A binder at this site on L-dopachrome isomerase from Gammaproteobacteria faced a chemically mixed surface. Its helices and adjoining loops placed leucine, valine and alanine among glutamines, lysines and glutamates, so covering the nonpolar side chains also meant accommodating their polar neighbours. All structures and binding effects described here were computed, not measured.

The target sequence was: MPYLKIDTNVSLSYDQKEELMIACSQLLSQLLQKPENYVMISVRAGAHMLFGGTTDPCAYLEFKSLGLPESSTPVFSEAVTKLLAKHTEIDKSRIYTEFSAPERHMWGWNGGTF

The starting antibody Fv was: VH: QVQLQQSGPGLVKPSGTLSLTCAVSGASISEFKYASWVRQSPGRGLEWIGGIFYNGVSFYSPSLKSRVTMSVDQPKNQFSLHLTSVTAADTAVYYCARIHLSDFYWGQGTLVTVSS VL: DIQLTQSPSSLSVSVGDRVTITCRASQAIGNQLAWYQQKPGKAPKLLLYAADKLQSGVPSRFSGSGSGTDFTLTISSLQPEDFATYYCQHYGIEWFFGGGTKVEIK

Backbone model:
Amino acid sequence: MPYLKIDTNVSLSYDQKEELMIACSQLLSQLLQKPENYVMISVRAGAHMLFGGTTDPCAYLEFKSLGLPESSTPVFSEAVTKLLAKHTEIDKSRIYTEFSAPERHMWGWNGGTF
Amino acid sequence: QVQLQQSGPGLVKPSGTLSLTCAVSGASISEFKYASWVRQSPGRGLEWIGGIFYNGVSFYSPSLKSRVTMSVDQPKNQFSLHLTSVTAADTAVYYCARIHLSDFYWGQGTLVTVSS
Amino acid sequence: DIQLTQSPSSLSVSVGDRVTITCRASQAIGNQLAWYQQKPGKAPKLLLYAADKLQSGVPSRFSGSGSGTDFTLTISSLQPEDFATYYCQHYGIEWFFGGGTKVEIK
Repeated sequence: MPYLKIDTNVSLSYDQKEELMIACSQLLSQLLQKPENYVMISVRAGAHMLFGGTTDPCAYLEFKSLGLPESSTPVFSEAVTKLLAKHTEIDKSRIYTEFSAPERHMWGWNGGTF
Repeated sequence: QVQLQQSGPGLVKPSGTLSLTCAVSGASISEFKYASWVRQSPGRGLEWIGGIFYNGVSFYSPSLKSRVTMSVDQPKNQFSLHLTSVTAADTAVYYCARIHLSDFYWGQGTLVTVSS
Repeated sequence: DIQLTQSPSSLSVSVGDRVTITCRASQAIGNQLAWYQQKPGKAPKLLLYAADKLQSGVPSRFSGSGSGTDFTLTISSLQPEDFATYYCQHYGIEWFFGGGTKVEIK
């Protein structure tokens, strides 16, 4: 039930997007201790974005999971930021990550809810 | 069957560098994704040193961060630990370990003594 | 930084006793907590993971409970081979260990 959405104004090739998504999926599985088959990653590269009044490289991440451990979000933030910086050239100060833990009944899967 | 086999010297001189290697058999390092080093001493118990992803992204204990590096050698299927400027306080049994879901793998342990 | 506090630090007990060991986290850690048994000269042996899941090959007299900050290891009827030191662990990306609980013969 983990989900990571990546919005960035950086342009990425098909292969770069695939490599980034695979690395993110493996990272989330480890961070959350959840099977990778529950992990969804989406990447929106080349978006039209302004941050701090400039179009310099930036990214906005949405990190969602049922039962997300709030005490671990500093470690999760460091991990996803390091991974994204490795795969792009975005300065870590221009990366935002939003964490959320939806209520079980607000998360649908397989035509039902949790 | 996945196994972690440790190697490295058991005796290190003060101010030297402690270097240990953990070899993975029964799986590739890319299947492991993340592995850690832990040490145990009589005075401080079990202490996490740091961990590393197969792609080189690493995390270190704040108390050791200035002296620790870790690396991955994917062709050799190995993780390595380097701890610099060692003192007697670094004498411990060192373990490599991998924890994911129900998979808890520990190396056999290596006693490293820091002594002149 | 997460701290795990085990209590008690030691126990003096007899074979057949019910043993309860607690582990308290300074921050909520969900269910990402493991329990280990360690005997002198040996590596830690996993007993439970995910707070309450019994590792394969571990006797059913061992059980775990808790979530969030308060966790408990229970041995329903202590056996002679259960005299050991027990540790709790949080195993996110950064790992934290409790100080241990020594269970010794009365």

Residues were numbered sequentially along each chain, not by an antibody convention. In the starting model, CDR-H2 lay against target Q26, L27 and the helix bearing K82, while CDR-H3 followed target S29 to P35. The light chain reached target L31 to Q33, S71 and V75. Each mutant was built on the running best and compared with it.

## Mutant 1: two neighbours in CDR-H2

Carrying heavy-chain V57->L + S58->D, the binder formed a stronger predicted interaction with the target than the starting design did. Valine had touched target K82, and the longer leucine also reached L83. Aspartate kept the backbone hydrogen bond from position 58 to target K82 and added a salt bridge. Light-chain G92 gained a backbone hydrogen bond to target Q30, and light-chain I93 traded target V75 for L27 and Q30. Added burial and charge pairing were both plausible contributors, and the pair was carried forward.

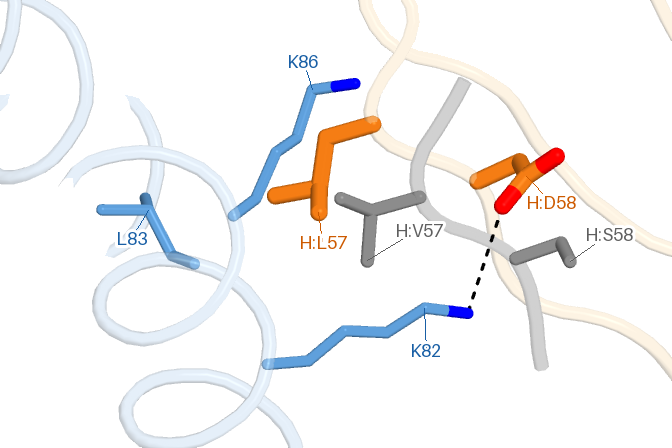
Heavy-chain V57->L + S58->D beside target K82, L83 and K86, with old side chains gray, new ones orange and target residues blue. Here and below, any dashes link polar atoms that lie close in one sampled model; the description keeps to bonds found in a majority of the models.

## Mutant 2: proline in CDR-L1

The light-chain A28->P form was predicted to perform on a par with the running best. Both residues hydrogen-bonded to target S71 through the backbone, an interaction that the proline ring apparently left undisturbed. Alanine was retained.

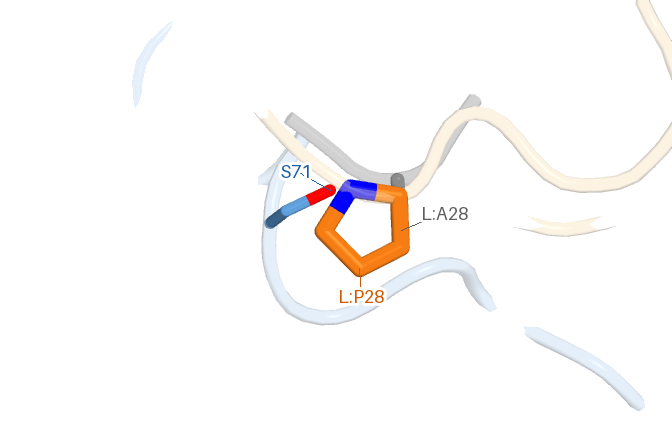
Light-chain A28->P beside target S71.

## Mutant 3: CDR-H3 and CDR-L3

Heavy-chain H100->N + light-chain G92->S was an affinity-neutral change in the modelled complex. Histidine had hydrogen-bonded to target S29 and rested against Q30, whereas the smaller asparagine only grazed them. Heavy-chain R98 also lost its hydrogen bond to target Q30. Serine kept the backbone bond to target Q30 and added a bond to the L31 backbone, so gains and losses may have cancelled. Neither mutation was kept.

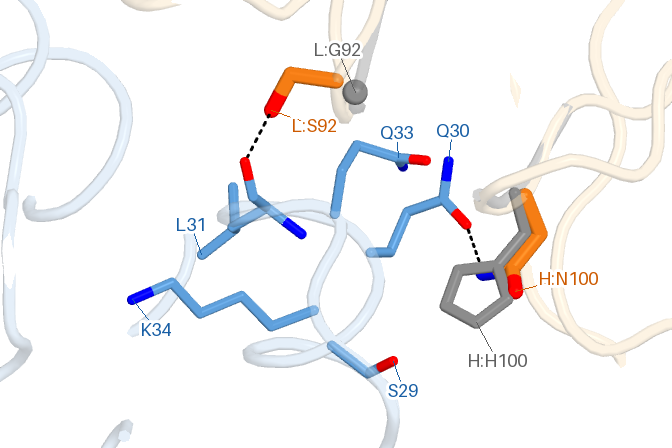
Heavy-chain H100->N + light-chain G92->S near target S29, Q30, L31 and Q33.

## Mutant 4: tyrosine at heavy-chain 58

Predicted affinity decreased following heavy-chain D58->Y, with the running best as reference. The backbone hydrogen bond to target K82 survived, but the salt bridge disappeared, as did the contact between light-chain I93 and target L27. This mutant alone could not distinguish the loss of charge from the cost of accommodating a bulky ring. Aspartate stayed.

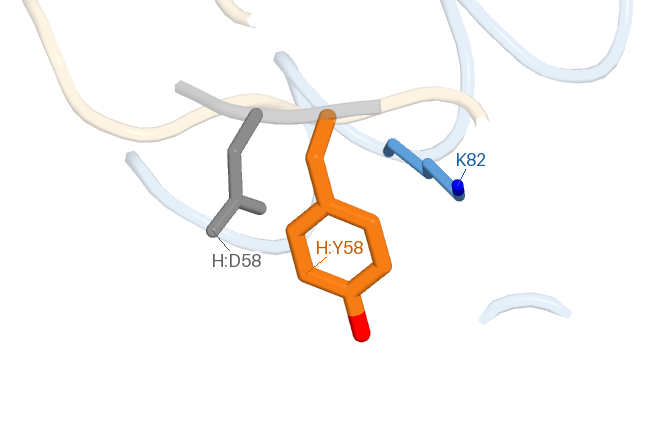
Heavy-chain D58->Y beside target K82.

## Mutant 5: a hydroxyl at heavy-chain 53

Following heavy-chain F53->Y, computed binding was reduced. Phenylalanine had lain against target L27 and Q30, but tyrosine held only L27, and light-chain I93 lost its own contact with that leucine. The hydroxyl, which found no hydrogen-bond partner on the target, probably suited this partly nonpolar spot poorly. The mutation was discarded.

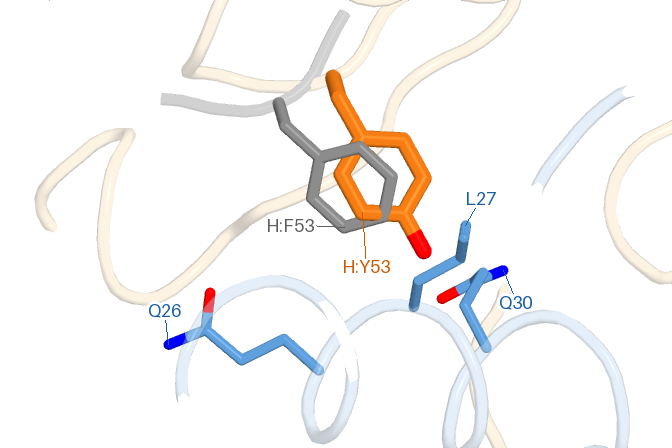
Heavy-chain F53->Y among target Q26, L27 and Q30.

## Mutant 6: a smaller residue in CDR-L3

With light-chain W95->L, the predicted interaction was stronger than that of the running best. Neither residue made steady contact with the target, and light-chain Q32 lost a hydrogen bond to the backbone of target L32. The contacts therefore did not explain the gain, though an effect on loop shape or chain pairing was possible. This mutant became the running best.

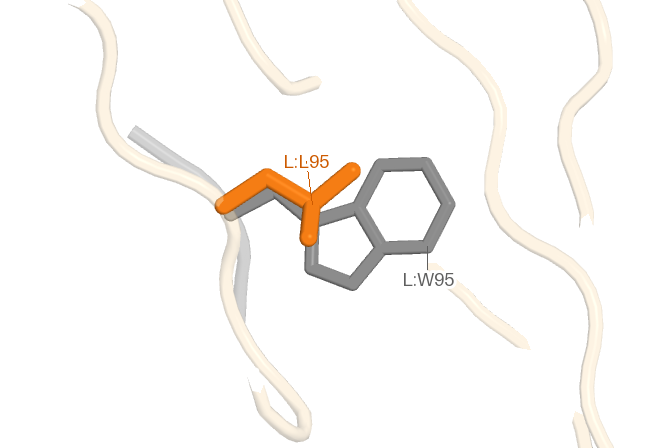
Light-chain W95->L, with no target residue close enough to be drawn.

## Mutant 7: tryptophan in CDR-H2

The heavy-chain N55->W form performed better than the running best in the predictions. Asparagine had only brushed target A23 and K86. Tryptophan settled against target A23, L83 and H87 and hydrogen-bonded to Q26, while heavy-chain Y54 gave up its contacts with that glutamine. Heavy-chain L57 also reached target K86. The indole probably suited this position because it combined a broad nonpolar face with a hydrogen-bond donor. It was carried forward.

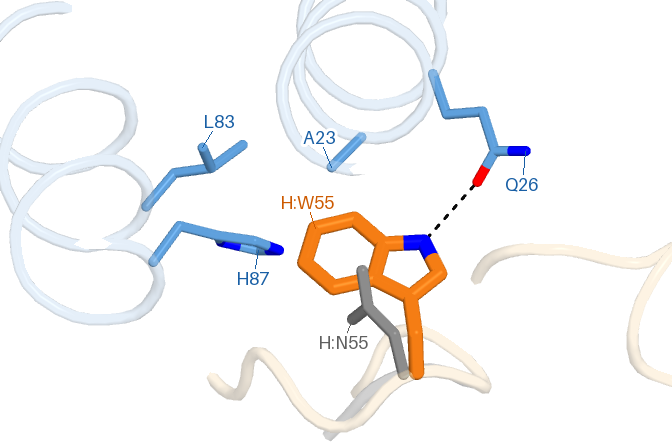
Heavy-chain N55->W among target A23, Q26, L83 and H87.

## Mutant 8: hydrophobic residues of CDR-H3

Heavy-chain I99->Y + L101->V was predicted to be affinity-neutral. Tyrosine kept the backbone hydrogen bond to target Q30 and added another to Q33. Valine preserved the leucine's backbone bond to target Q33 and its contacts from Q33 to P35, while heavy-chain H100 lost its bond to the target S29 backbone. Reliance on main-chain bonds may have made this loop tolerant of different side chains. The pair was not adopted.

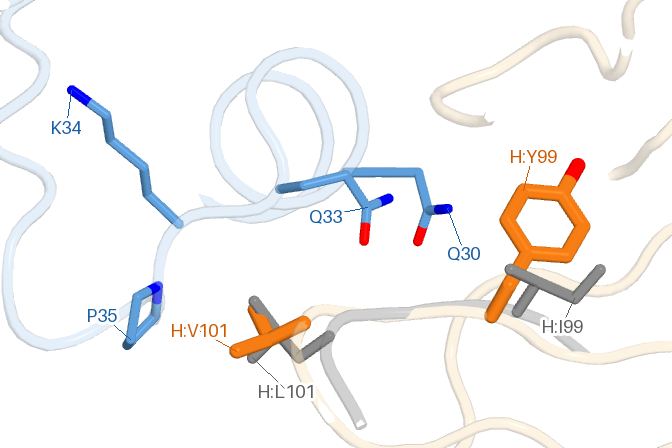
Heavy-chain I99->Y + L101->V along target Q30, Q33, K34 and P35.

## Mutant 9: aspartate at heavy-chain 59

Modelled affinity fell sharply relative to the running best following heavy-chain F59->D. The phenyl ring had covered target A79, whereas aspartate lost that contact and brought a negative charge close to target E78. Heavy-chain L57 also lost target K86. Lost burial and charge repulsion probably acted together, and phenylalanine was retained.

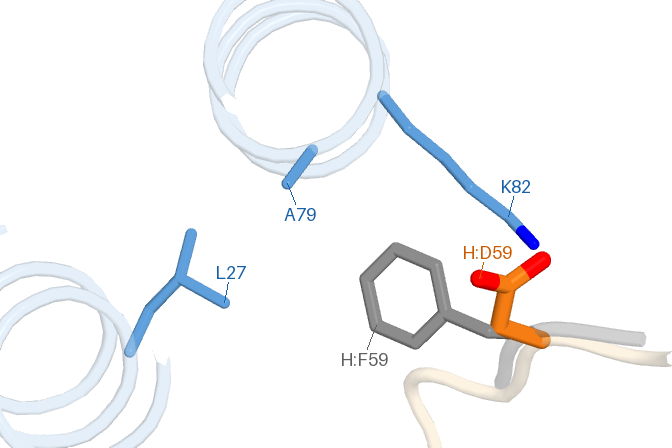
Heavy-chain F59->D near target L27, A79 and K82.

## Mutant 10: CDR-H1, CDR-L1 and CDR-L3

Following heavy-chain S30->R + light-chain G30->D + Q32->N + I93->L, predicted binding was enhanced. Heavy-chain position 30 had no steady target contact before or after. In the light chain, D30 reached target P69, which glycine had not, and N32 stayed against target Q33 but lacked the glutamine's hydrogen bond to the L31 backbone. Light-chain L93 kept target L31 and exchanged L27 and Q30 for V75, which light-chain E94 now touched too. Better coverage around target P69 and V75 may have helped, but no single mutation could be credited. All four entered the running best.

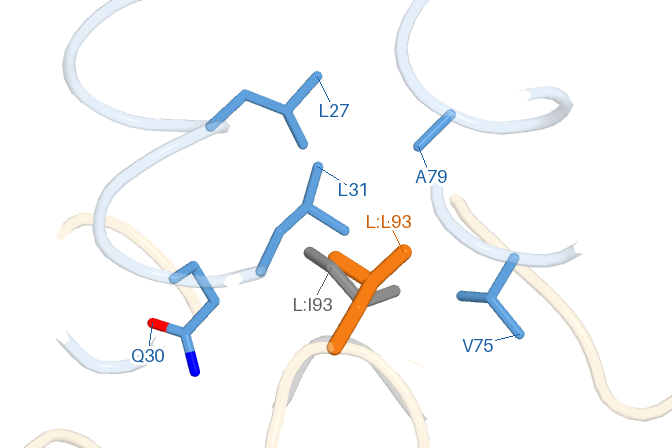
Light-chain I93->L among target L27, Q30, L31, V75 and A79.

## Mutant 11: reversions in both chains

Carrying heavy-chain W55->N + D58->S + light-chain D30->G + N32->Q, the binder formed a far weaker predicted interaction than the running best. These starting residues gave up the tryptophan's packing and hydrogen bond, the salt bridge to target K82 and the contact with target P69. Heavy-chain Y54 returned to target Q26 and heavy-chain K33 paired with target E36, evidently without compensating. Losing the indole probably mattered, given mutant 7, but its share was not isolated. The reversions were rejected.

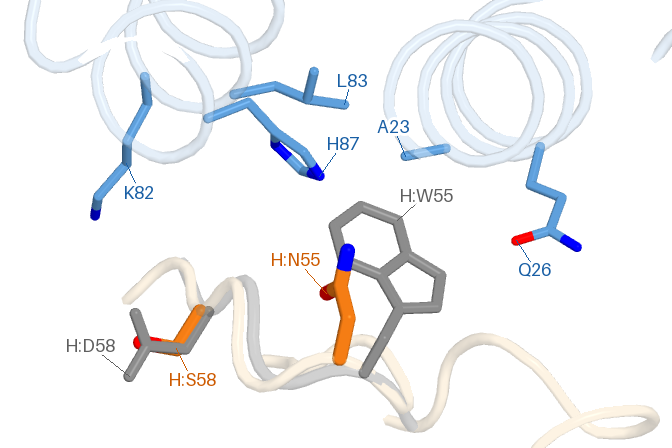
Heavy-chain W55->N + D58->S near target A23, Q26, K82, L83 and H87.

## Mutant 12: amides in CDR-H2 and CDR-L3

The heavy-chain G56->N + light-chain Y91->Q form was computed to perform far worse than the running best. Position 56 went from skimming target K86 to forming a backbone hydrogen bond with it, and glutamine touched target Q33 as tyrosine had. However, light-chain N32 lost target Q33, and light-chain L93 and E94 lost target V75. Removing either the flexible glycine or the aromatic ring could have disturbed the fit. Neither mutation was kept.

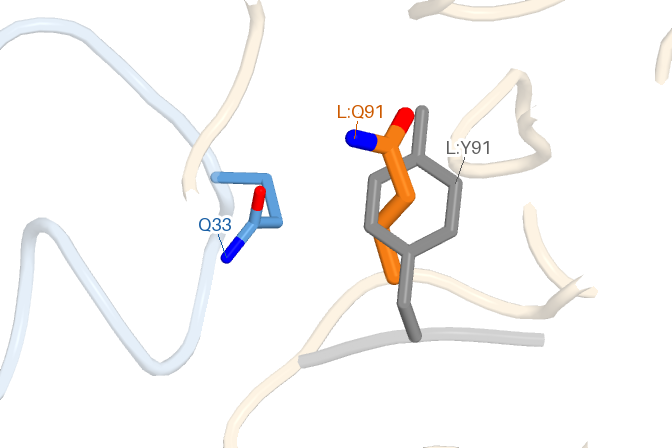
Light-chain Y91->Q beside target Q33.

## Mutant 13: leucine at light-chain 91

Light-chain Y91->L was an affinity-reducing change in the model. Leucine still touched target Q33, but light-chain L93 and E94 again left target V75, and heavy-chain F59 left target K82, although heavy-chain K33 paired with target E36. This suggested that tyrosine helped position the surrounding interface in a way that an aliphatic side chain could not. Tyrosine stayed.

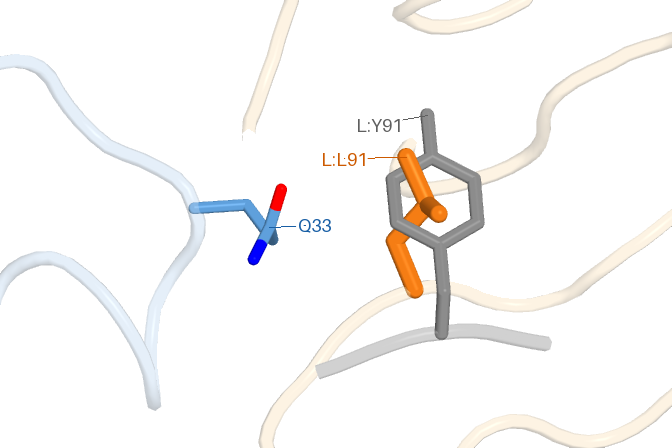
Light-chain Y91->L beside target Q33.

## Mutant 14: glutamate in CDR-H3

Predicted affinity was maintained at the level of the running best following heavy-chain S102->E. Neither side chain engaged the target steadily, so the added charge apparently had nothing to pair with or repel. Serine was retained.

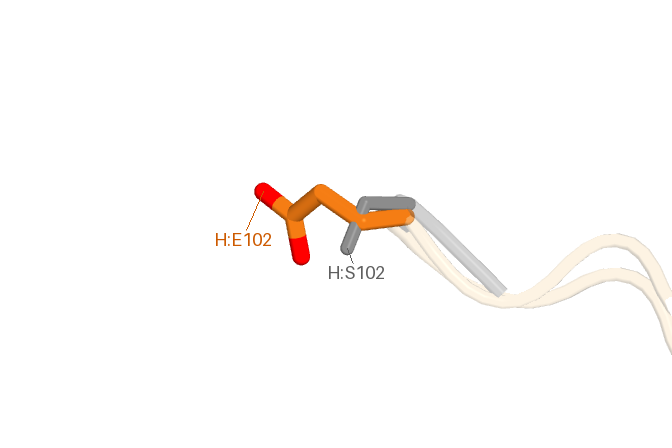
Heavy-chain S102->E, with no target residue near enough to be shown.

## Mutant 15: lysine in CDR-L2

Following light-chain Q55->K, computed binding was essentially unaltered. This position had no lasting target contact with either residue, which probably explained its indifference to a positive charge. The running best was unchanged.

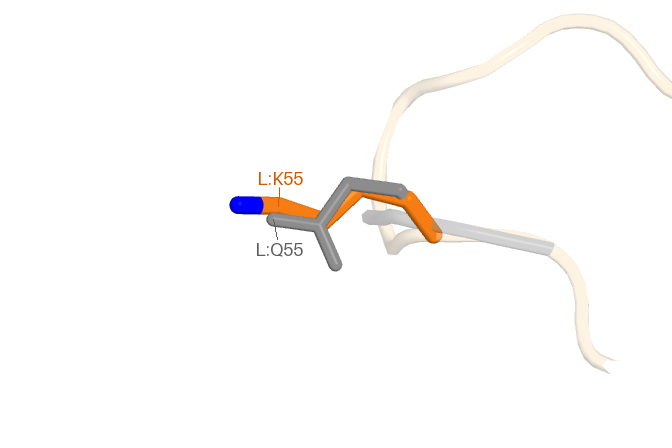
Light-chain Q55->K, with no target residue within drawing range.

## Mutant 16: polar residues in CDR-H2 and CDR-L3

With heavy-chain L57->Q + light-chain Y91->D, the predicted interaction was far weaker than that of the running best. Glutamine kept target L83 and hydrogen-bonded to the A79 backbone, but lost the leucine's contact with K82. Aspartate remained against target Q33, while heavy-chain W55 lost its hydrogen bond to target Q26 and its contact with H87. The result fitted a preference for tyrosine at light-chain 91, although the two mutations could not be separated. Both were discarded.

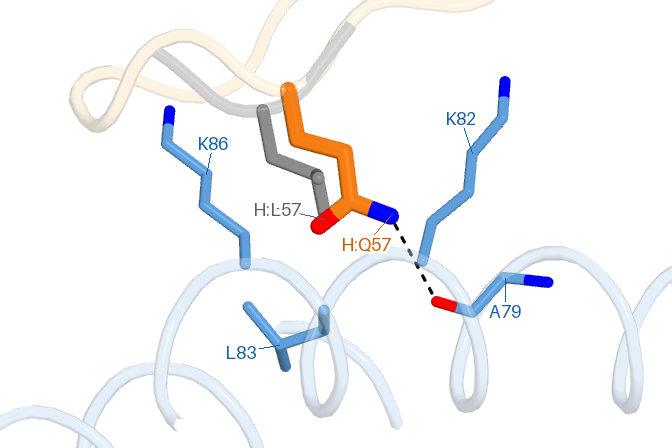
Heavy-chain L57->Q near target A79, K82, L83 and K86.

## Mutant 17: CDR-H2 and CDR-H3

The heavy-chain D58->S + F104->H form was predicted to perform on a par with the running best and was not adopted. Serine kept the backbone hydrogen bond to target K82 without the salt bridge, and position 104 made no steady target contact in either form. Unless histidine compensated indirectly, the salt bridge contributed little, which pointed to bulk as the likelier problem in mutant 4.

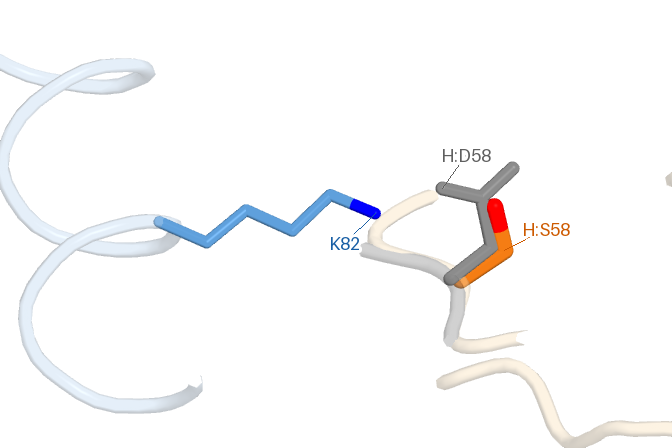
Heavy-chain D58->S beside target K82.

## The resulting design and the target's preferences

The best design overall was mutant 10, with a confidently modelled interface and far better predicted binding than the start. It carried heavy-chain S30->R + N55->W + V57->L + S58->D and light-chain G30->D + Q32->N + I93->L + W95->L.

Its sequence was: VH: QVQLQQSGPGLVKPSGTLSLTCAVSGASIREFKYASWVRQSPGRGLEWIGGIFYWGLDFYSPSLKSRVTMSVDQPKNQFSLHLTSVTAADTAVYYCARIHLSDFYWGQGTLVTVSS VL: DIQLTQSPSSLSVSVGDRVTITCRASQAIDNNLAWYQQKPGKAPKLLLYAADKLQSGVPSRFSGSGSGTDFTLTISSLQPEDFATYYCQHYGLELFFGGGTKVEIK

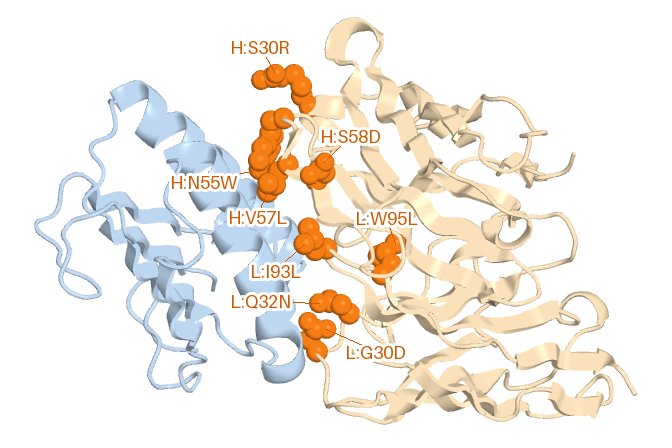
The whole final complex, with the target pale blue, the binder pale orange and side chains that differ from the start as orange spheres.

The predictions favored a largely hydrophobic CDR-H2. In the heavy chain, this meant phenylalanine at 53 against target L27 and Q30, tryptophan at 55 spanning target A23, Q26, L83 and H87, and phenylalanine at 59 over target A79. Leucine at 57 was supported only in combination, and a small residue at 58 appeared sufficient beside target K82. CDR-H3 supplied hydrogen bonds to target S29, Q30 and Q33 and tolerated the side-chain changes tried.

In the light chain, the predictions favored tyrosine at 91 against target Q33 and, for reasons the contacts did not reveal, leucine over tryptophan at 95. D30 near target P69, N32 near target Q33 and L93 on target L31 and V75 were favored only as part of a group.

The changes to avoid, according to the predictions, were a hydroxyl on heavy-chain F53, a bulky ring at heavy-chain 58, an acid at heavy-chain 59 near target E78, and replacement of light-chain Y91. Extra polar contacts were an unreliable guide, since the salt bridge from heavy-chain K33 to target E36 appeared only in mutants predicted to bind more weakly.